# Residue replacements in a minibinder against a Pontiella STAS/SEC14 protein

The target is a STAS/SEC14 domain-containing protein from Pontiella: MYHIHENPDHLLVEFRRDFDYPMIQTIIHHETTMLEYPATNDIWLIGTHHADIRLGELESMVQEFQCRCPKDATRTKTAVVCDQGLTQAVIELWMAEAQKRVAFEMRMFKTLEEAEGWLGVAVAEVA

The starting design is a 67-residue minibinder: MSRREKERFAEAFYYLARRLRDDGELVFDEDLFDEYARRAGLDSEEDRREVRSIFREIARRYDAANQ

Folding the sequences together gives this model.
Amino acid sequence: MYHIHENPDHLLVEFRRDFDYPMIQTIIHHETTMLEYPATNDIWLIGTHHADIRLGELESMVQEFQCRCPKDATRTKTAVVCDQGLTQAVIELWMAEAQKRVAFEMRMFKTLEEAEGWLGVAVAEVA
Amino acid sequence: MSRREKERFAEAFYYLARRLRDDGELVFDEDLFDEYARRAGLDSEEDRREVRSIFREIARRYDAANQ
Repeated sequence: MYHIHENPDHLLVEFRRDFDYPMIQTIIHHETTMLEYPATNDIWLIGTHHADIRLGELESMVQEFQCRCPKDATRTKTAVVCDQGLTQAVIELWMAEAQKRVAFEMRMFKTLEEAEGWLGVAVAEVA
Repeated sequence: MSRREKERFAEAFYYLARRLRDDGELVFDEDLFDEYARRAGLDSEEDRREVRSIFREIARRYDAANQ
């Protein structure tokens, strides 16, 4: 389904298939079991995979991030890397509202290199 | 674009639109719709009409939930 690469200064979430809300919940839970969450930046590498997320699940995603976000998580960055038009549009529409309600900064990119540049990390040698 | 894909887009656009509402009424921002529809590959007027129809149905359905 996915793999989380633990790097010194960020987590890289590699998507390996199309995804739905249960998969997002699983990824979020997985991150909470890792060292220094939520004090670390992350990259969600969706690539060209398709999202199947329903309206009620969009709101649940915001609430889940709000509930999981500790009081001191306010300066982390989450980069979303997506190069699939519909998925990109759906996530950007969601982010436009969610960004107002979560403590961390979110930004969309088409390439991993752009996301790494935004986080200020070295270019990853991913496949 | 498939009907399922149009539904997912309309749902996401409704999610944003209800958060942009003025005085509790939904505001359909035409410029924003055009921008995101183009990004999503909703290029035909037929597809856009279908998405608008789905959006109105969603808005009607969720109006009762806001009572």

The site comprises the target's loop from His50 to Arg54, the helix that follows it, and another helical stretch from Gly85 to Arg101. It mixes hydrophobic side chains with charged ones, and the three-helix binder meets it mainly through its first two helices. All structures and binding effects here are computed, and none has been tested experimentally. Each variant is made from the best design so far, the incumbent, and compared with it.

## Arginine 8 to histidine

Arg8, in the binder's first helix, forms a salt bridge with target Asp52 but lies against the like-charged Arg54. With histidine, predicted affinity comes back flat, and the incumbent stays. His8 hydrogen-bonds to the target backbone at Ala51 and Ile53 and touches Val90, perhaps offsetting the lost bridge.

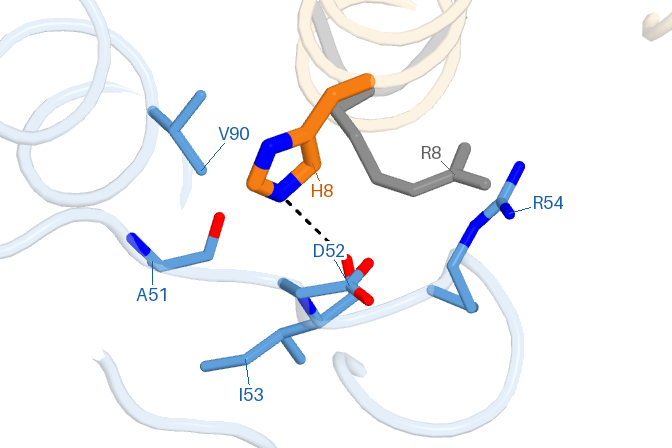
Arginine 8 (gray, old) to histidine (orange, new), with target Ala51 through Arg54 and Val90 in blue. Each close-up shows one of several predicted models, with close polar atoms joined by dashes; the text follows the consensus of the predictions, so the two can differ.

## Arginine 18 to glycine

Binder Arg18 only grazes target Glu59. The glycine variant shows essentially no change in computed affinity and is set aside. Gly18 makes no lasting contact, but there was apparently little to lose.

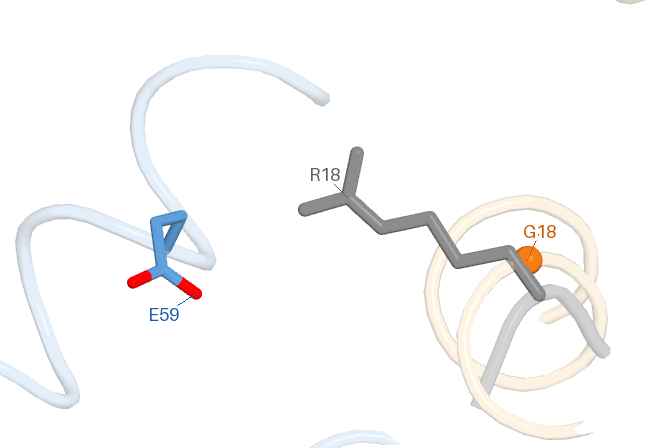
Arginine 18 to glycine, with target Glu59.

## Aspartate 43 to threonine

Asp43 sits in a binder loop, with no persistent hold on the target. Relative to the incumbent, threonine makes a better predicted binder and is carried forward. Thr43 does not engage the target either, so the contacts leave this gain unexplained.

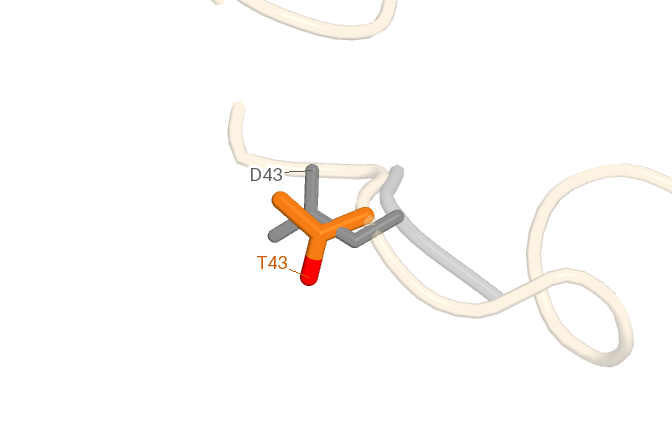
Aspartate 43 to threonine, with no target residue near enough to draw.

## Leucine 16 to tyrosine

Leu16, in the binder's first helix, rests on target Leu93. Per the model, tyrosine probably enhances recognition, and it is kept. Tyr16 reaches target Ala96 as well as Leu93, while binder Phe9 slips off Leu93. The larger ring may help by covering more of the target helix.

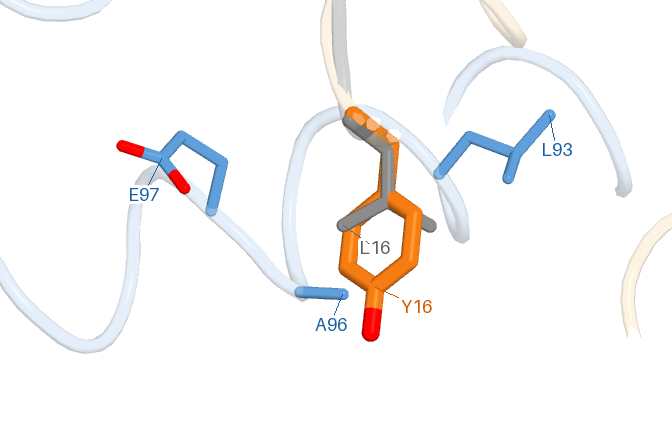
Leucine 16 to tyrosine, with target Leu93, Ala96 and Glu97.

## Arginine 8 to methionine and arginine 39 to lysine

Binder Arg8 pairs with target Asp52, and Arg39, in the second helix, with target Glu92. The double replacement enhances predicted affinity and becomes the incumbent.

Met8 settles among target Ala51, Asp52, Ile53, Leu86 and Val90. Lys39 keeps the Glu92 bridge and touches target Ala89, and binder Glu11 regains a bridge to target Arg54 seen in the starting design. Trading a positive charge near Arg54 for a hydrophobic chain plausibly helps, though this variant cannot separate the two replacements.

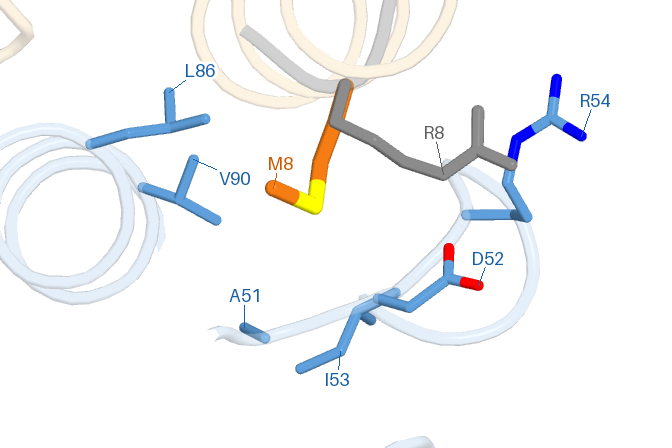
Arginine 8 to methionine, with target Ala51 through Arg54, Leu86 and Val90.

## Phenylalanine 13 to tyrosine

Binder Phe13 leans on target Leu93. Our model estimates that tyrosine leaves binding about the same, so phenylalanine stays. The ring keeps that contact, and the added hydroxyl seems to find no partner.

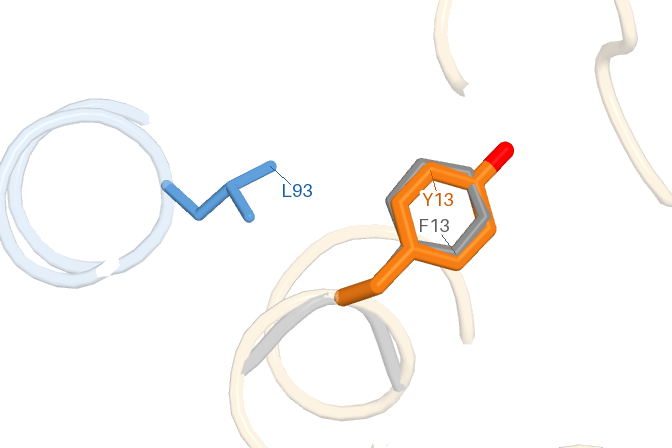
Phenylalanine 13 to tyrosine, with target Leu93.

## Tyrosine 14 to phenylalanine and arginine 19 to lysine

Binder Tyr14 touches target Leu55, while Arg19, in the loop after the first helix, pairs with target Glu97 near Arg101. Predicted affinity holds level, and neither replacement is kept. Phe14 still meets Leu55, though binder Tyr62 no longer does, and Lys19 moves its salt bridge to target Glu59. This looks like an exchange of comparable interactions.

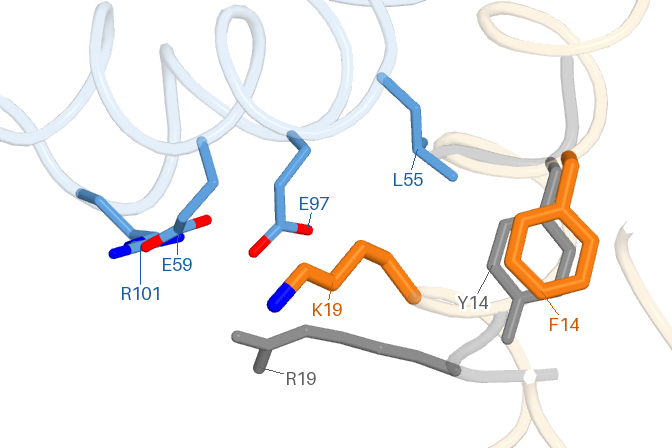
Tyrosine 14 to phenylalanine and arginine 19 to lysine, with target Leu55, Glu59, Glu97 and Arg101.

## Methionine 8 to phenylalanine and glutamate 11 to methionine

Binder Met8 lies between the target's loop and its Leu86 and Val90. Glu11 bridges to target Arg54 and hydrogen-bonds to the backbone of Leu55. Assessed against the target, this variant shows a large loss in predicted affinity and is dropped.

Phe8 retains most of methionine's neighbors. Met11 lies along target Ile53, Arg54, Leu55 and Leu58 but can make neither polar interaction. That loss is a likely cause, although the rigid ring at position 8 may contribute.

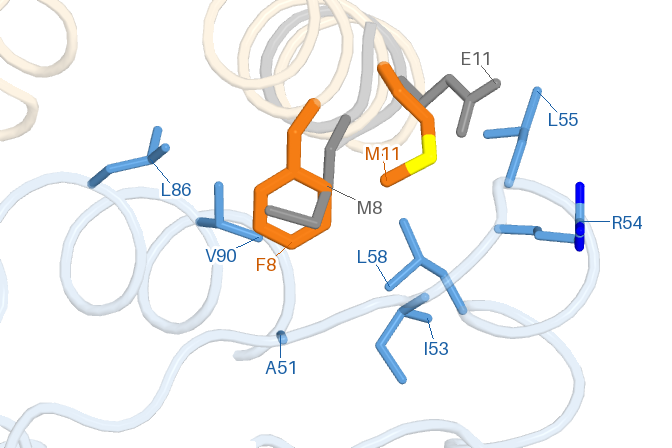
Methionine 8 to phenylalanine and glutamate 11 to methionine, with target residues including Ile53, Arg54, Leu55 and Val90.

## Leucine 20 to arginine and tyrosine 36 to glutamine

Leu20, in a binder loop, has no regular target partner, while Tyr36, in the second helix, covers target Ala89, Glu92 and Leu93. The pair makes a better predicted binder than the incumbent, and both replacements go forward.

Arg20 takes over the bridge to target Glu97 from binder Arg19, despite the nearby target Lys100. Gln36 still touches Ala89 and Leu93 and now hydrogen-bonds to Glu92, while binder Leu32 comes onto Leu93. Better pairing with these glutamates may explain the gain, but neither replacement can take sole credit.

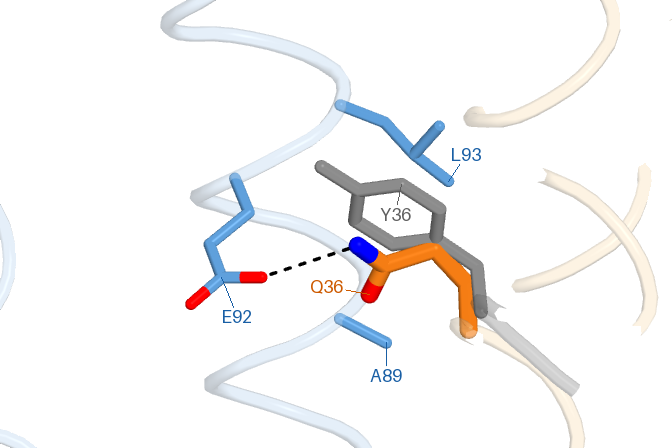
Tyrosine 36 to glutamine, with target Ala89, Glu92 and Leu93.

## Arginine 4 to glutamate and alanine 12 to leucine

In the binder's first helix, Arg4 pairs with target Asp52, and Ala12 sits against target Val90 and Leu93. Per the model, these replacements probably impair recognition severely, and the incumbent stands. The variant has no reliable modeled placement, so there are no new contacts to read. Glutamate might repel Asp52, and leucine might be too bulky where the helices meet.

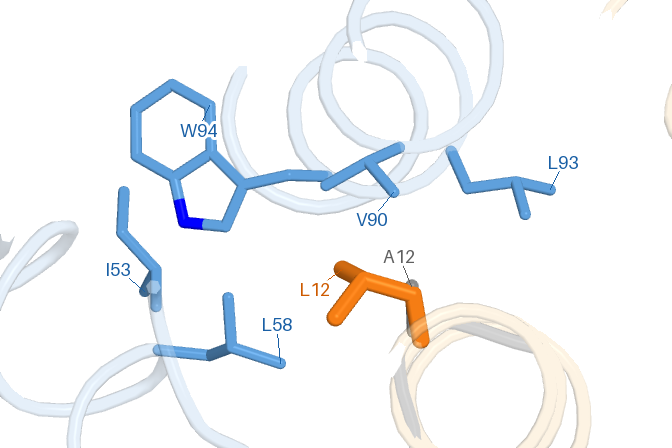
Alanine 12 to leucine, with target Ile53, Leu58, Val90, Leu93 and Trp94.

## Methionine 8 to leucine

Binder Met8 contacts target Ala51, Asp52, Ile53, Leu86 and Val90. The leucine replacement is roughly neutral for predicted affinity and is not adopted. Leu8 touches only Asp52, which suggests that an uncharged, nonaromatic chain matters more here than methionine's full reach.

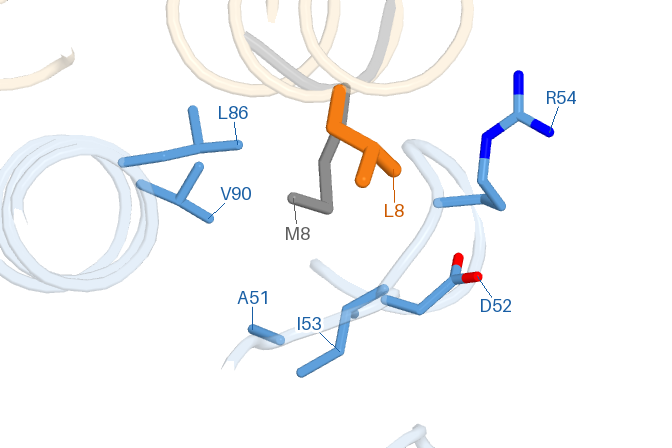
Methionine 8 to leucine, with target Ala51 through Arg54, Leu86 and Val90.

## Alanine 12 to isoleucine

Binder Ala12 presents just a methyl group to target Val90 and Leu93. Our model estimates that isoleucine diminishes binding, so alanine stays. Ile12 additionally reaches target Leu58 and Trp94, but binder Phe13 loses Leu93 and binder Tyr15 loses Trp94. The branched chain probably wedges its neighbors away, which would also fit the variant containing Leu12.

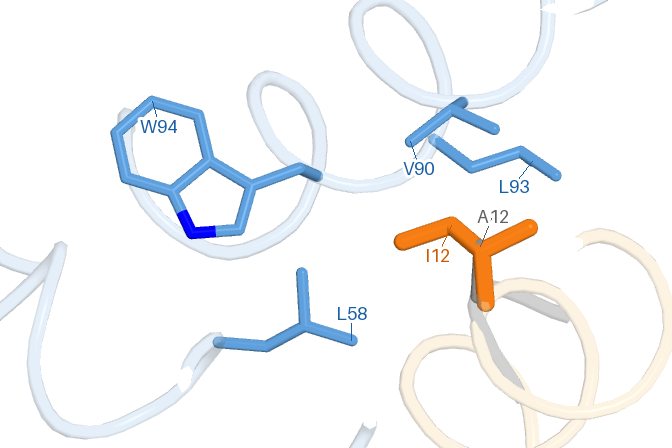
Alanine 12 to isoleucine, with target Leu58, Val90, Leu93 and Trp94.

## Arginine 4 to glutamine

Binder Arg4 bridges to target Asp52, close to target Arg54. The affinity prediction is flat with glutamine, and arginine remains. Gln4 only brushes Asp52, so losing an attraction and a repulsion together may roughly cancel.

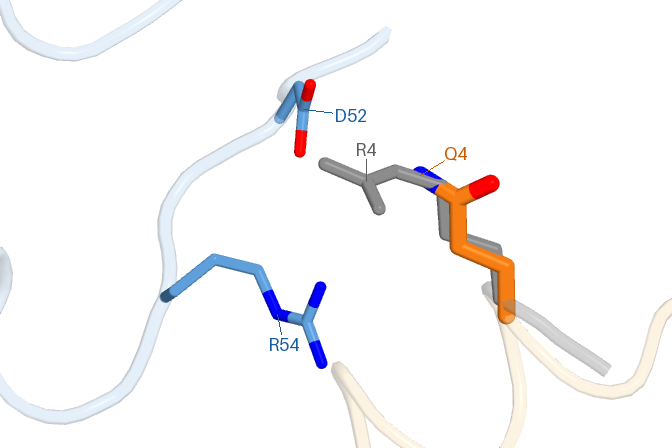
Arginine 4 to glutamine, with target Asp52 and Arg54.

## Glutamate 5 to glutamine

Binder Glu5 lies against target Leu86. The glutamine variant shows no appreciable change in computed affinity and is passed over. Gln5 makes the same contact, which presumably needs no charge.

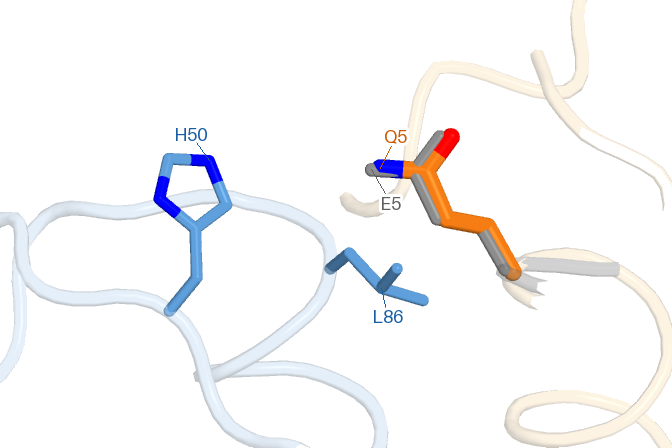
Glutamate 5 to glutamine, with target His50 and Leu86.

## Lysine 39 to arginine

Binder Lys39 pairs with target Glu92. Restoring arginine gives a binder predicted to be equivalent to the incumbent, so lysine stays. Arg39 keeps the bridge and touches target Gly85, Gln88 and Ala89, while binder Gln36 loses its hydrogen bond to Glu92. Either cation seems to serve, which points to Met8 as the source of the earlier joint gain, although the background has since changed.

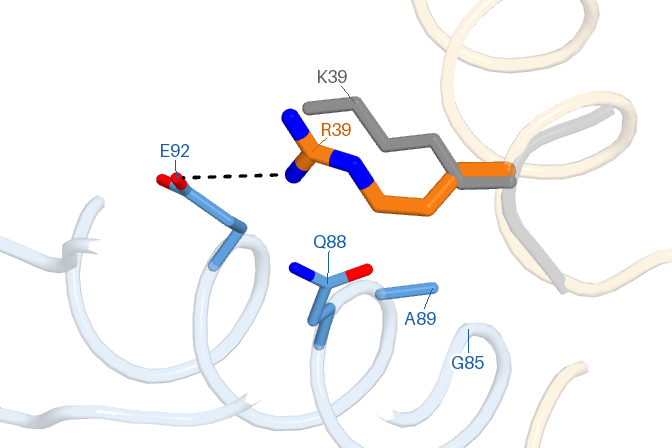
Lysine 39 to arginine, with target Gly85, Gln88, Ala89 and Glu92.

## Glutamate 11 to glutamine

Binder Glu11 engages both target Arg54 and the Leu55 backbone. Per the model, glutamine probably impairs recognition, and it is rejected. Gln11 keeps the hydrogen bond and packing at Leu55 but loses the salt bridge. Binder Met8 also lets go of target Ile53, and Arg20 of target Glu97. Since the shape hardly changes, the missing charge is the likely cause, as it may have been with Met11.

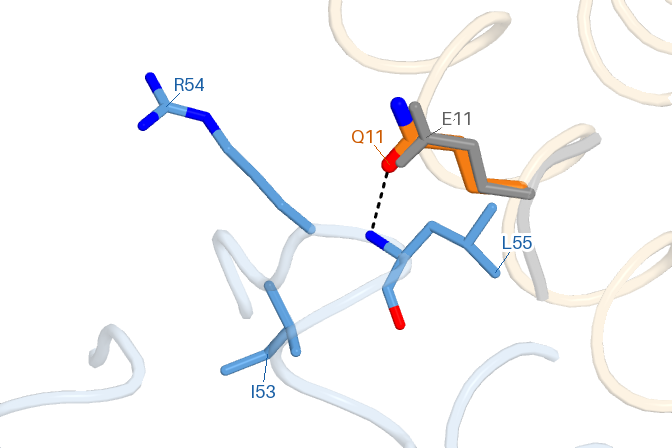
Glutamate 11 to glutamine, with target Ile53, Arg54 and Leu55.

## Arginine 20 to glutamate and glutamine 36 to tryptophan

Binder Arg20 pairs with target Glu97, and Gln36 hydrogen-bonds to target Glu92. The double replacement sharply reduces predicted affinity and is discarded.

Glu20 falls out of contact, and binder Arg19 resumes the Glu97 bridge. Trp36 covers target Ala89, Glu92 and Leu93 without the hydrogen bond, while binder Phe9 loses Ala89 and binder Leu32 loses Leu93. Repulsion from Glu97, crowding by the indole, or both could be responsible.

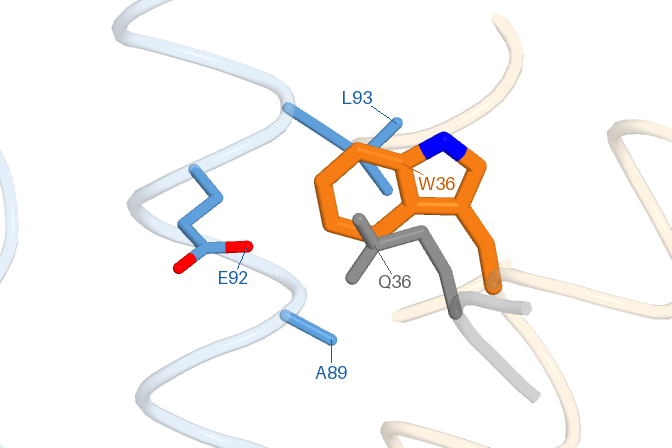
Glutamine 36 to tryptophan, with target Ala89, Glu92 and Leu93.

## Tyrosine 15 to phenylalanine

Binder Tyr15 nestles among target Leu55, Leu58, Glu59, Trp94 and Glu97, hydrogen-bonding to Glu59. Our model estimates that phenylalanine hardly changes binding, and tyrosine is retained. Phe15 preserves the packing without the hydrogen bond, so the ring appears to matter more than the hydroxyl.

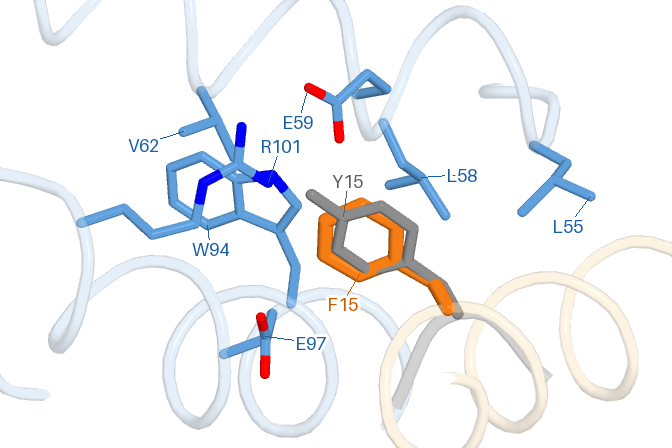
Tyrosine 15 to phenylalanine, with target residues including Leu55, Leu58, Glu59, Trp94 and Glu97.

## Phenylalanine 13 to asparagine and tyrosine 16 to lysine

Binder Phe13 and Tyr16 both cover target Leu93, with Tyr16 extending to Ala96. Predicted affinity falls steeply, and the incumbent is unchanged. The model cannot place this variant with confidence. Polar side chains would plausibly strip the cover from a hydrophobic patch, but the share of each replacement is unknown.

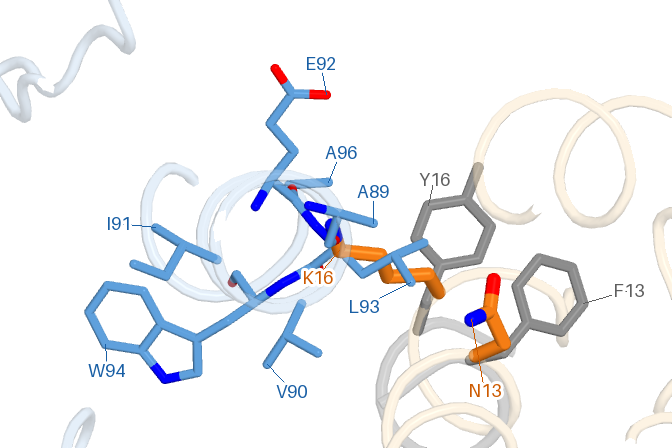
Phenylalanine 13 to asparagine and tyrosine 16 to lysine, laid onto the incumbent's pose, with target Ala89 through Trp94 and Ala96.

## The final design and what the target wants

The best design is the one that introduced Arg20 and Gln36, and it also carries Met8, Tyr16, Lys39 and Thr43. It is predicted to bind far better than the starting design, with a confidently modeled interface.

Its sequence is: MSRREKEMFAEAFYYYARRRRDDGELVFDEDLFDEQARKAGLTSEEDRREVRSIFREIARRYDAANQ

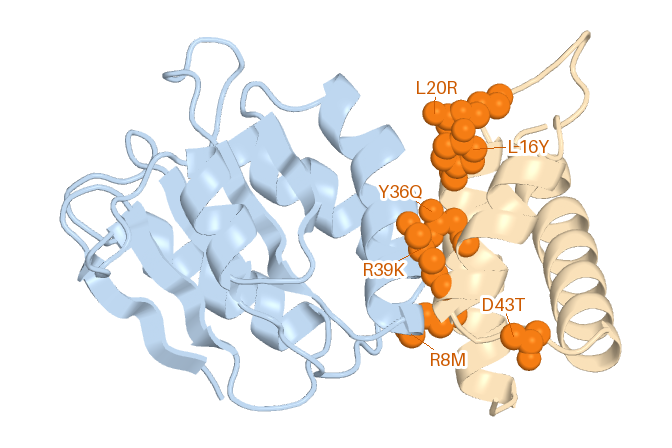
The final complex, with the target pale blue, the binder pale orange and the side chains that differ from the start as orange spheres.

The predictions favor a binder helix that lays a hydrophobic face across target Leu55, Leu86, Val90 and Leu93. On the binder, that means methionine or leucine at 8, a small alanine at 12, phenylalanine or tyrosine at 13 and 15, and tyrosine at 16. Around that face, they favor glutamate at 11 for target Arg54, and Arg20 together with Gln36 for target Glu97 and Glu92. Lysine or arginine serves at 39, and threonine is preferred at 43 for reasons the contacts do not reveal.

Binder positions 4, 5 and 18 tolerate the single replacements tried. The predictions argue against adding bulk at 12 or removing the charge at 11. On the evidence of paired replacements only, they also disfavor asparagine and lysine in place of the rings at 13 and 16, and an acid at 20 combined with tryptophan at 36.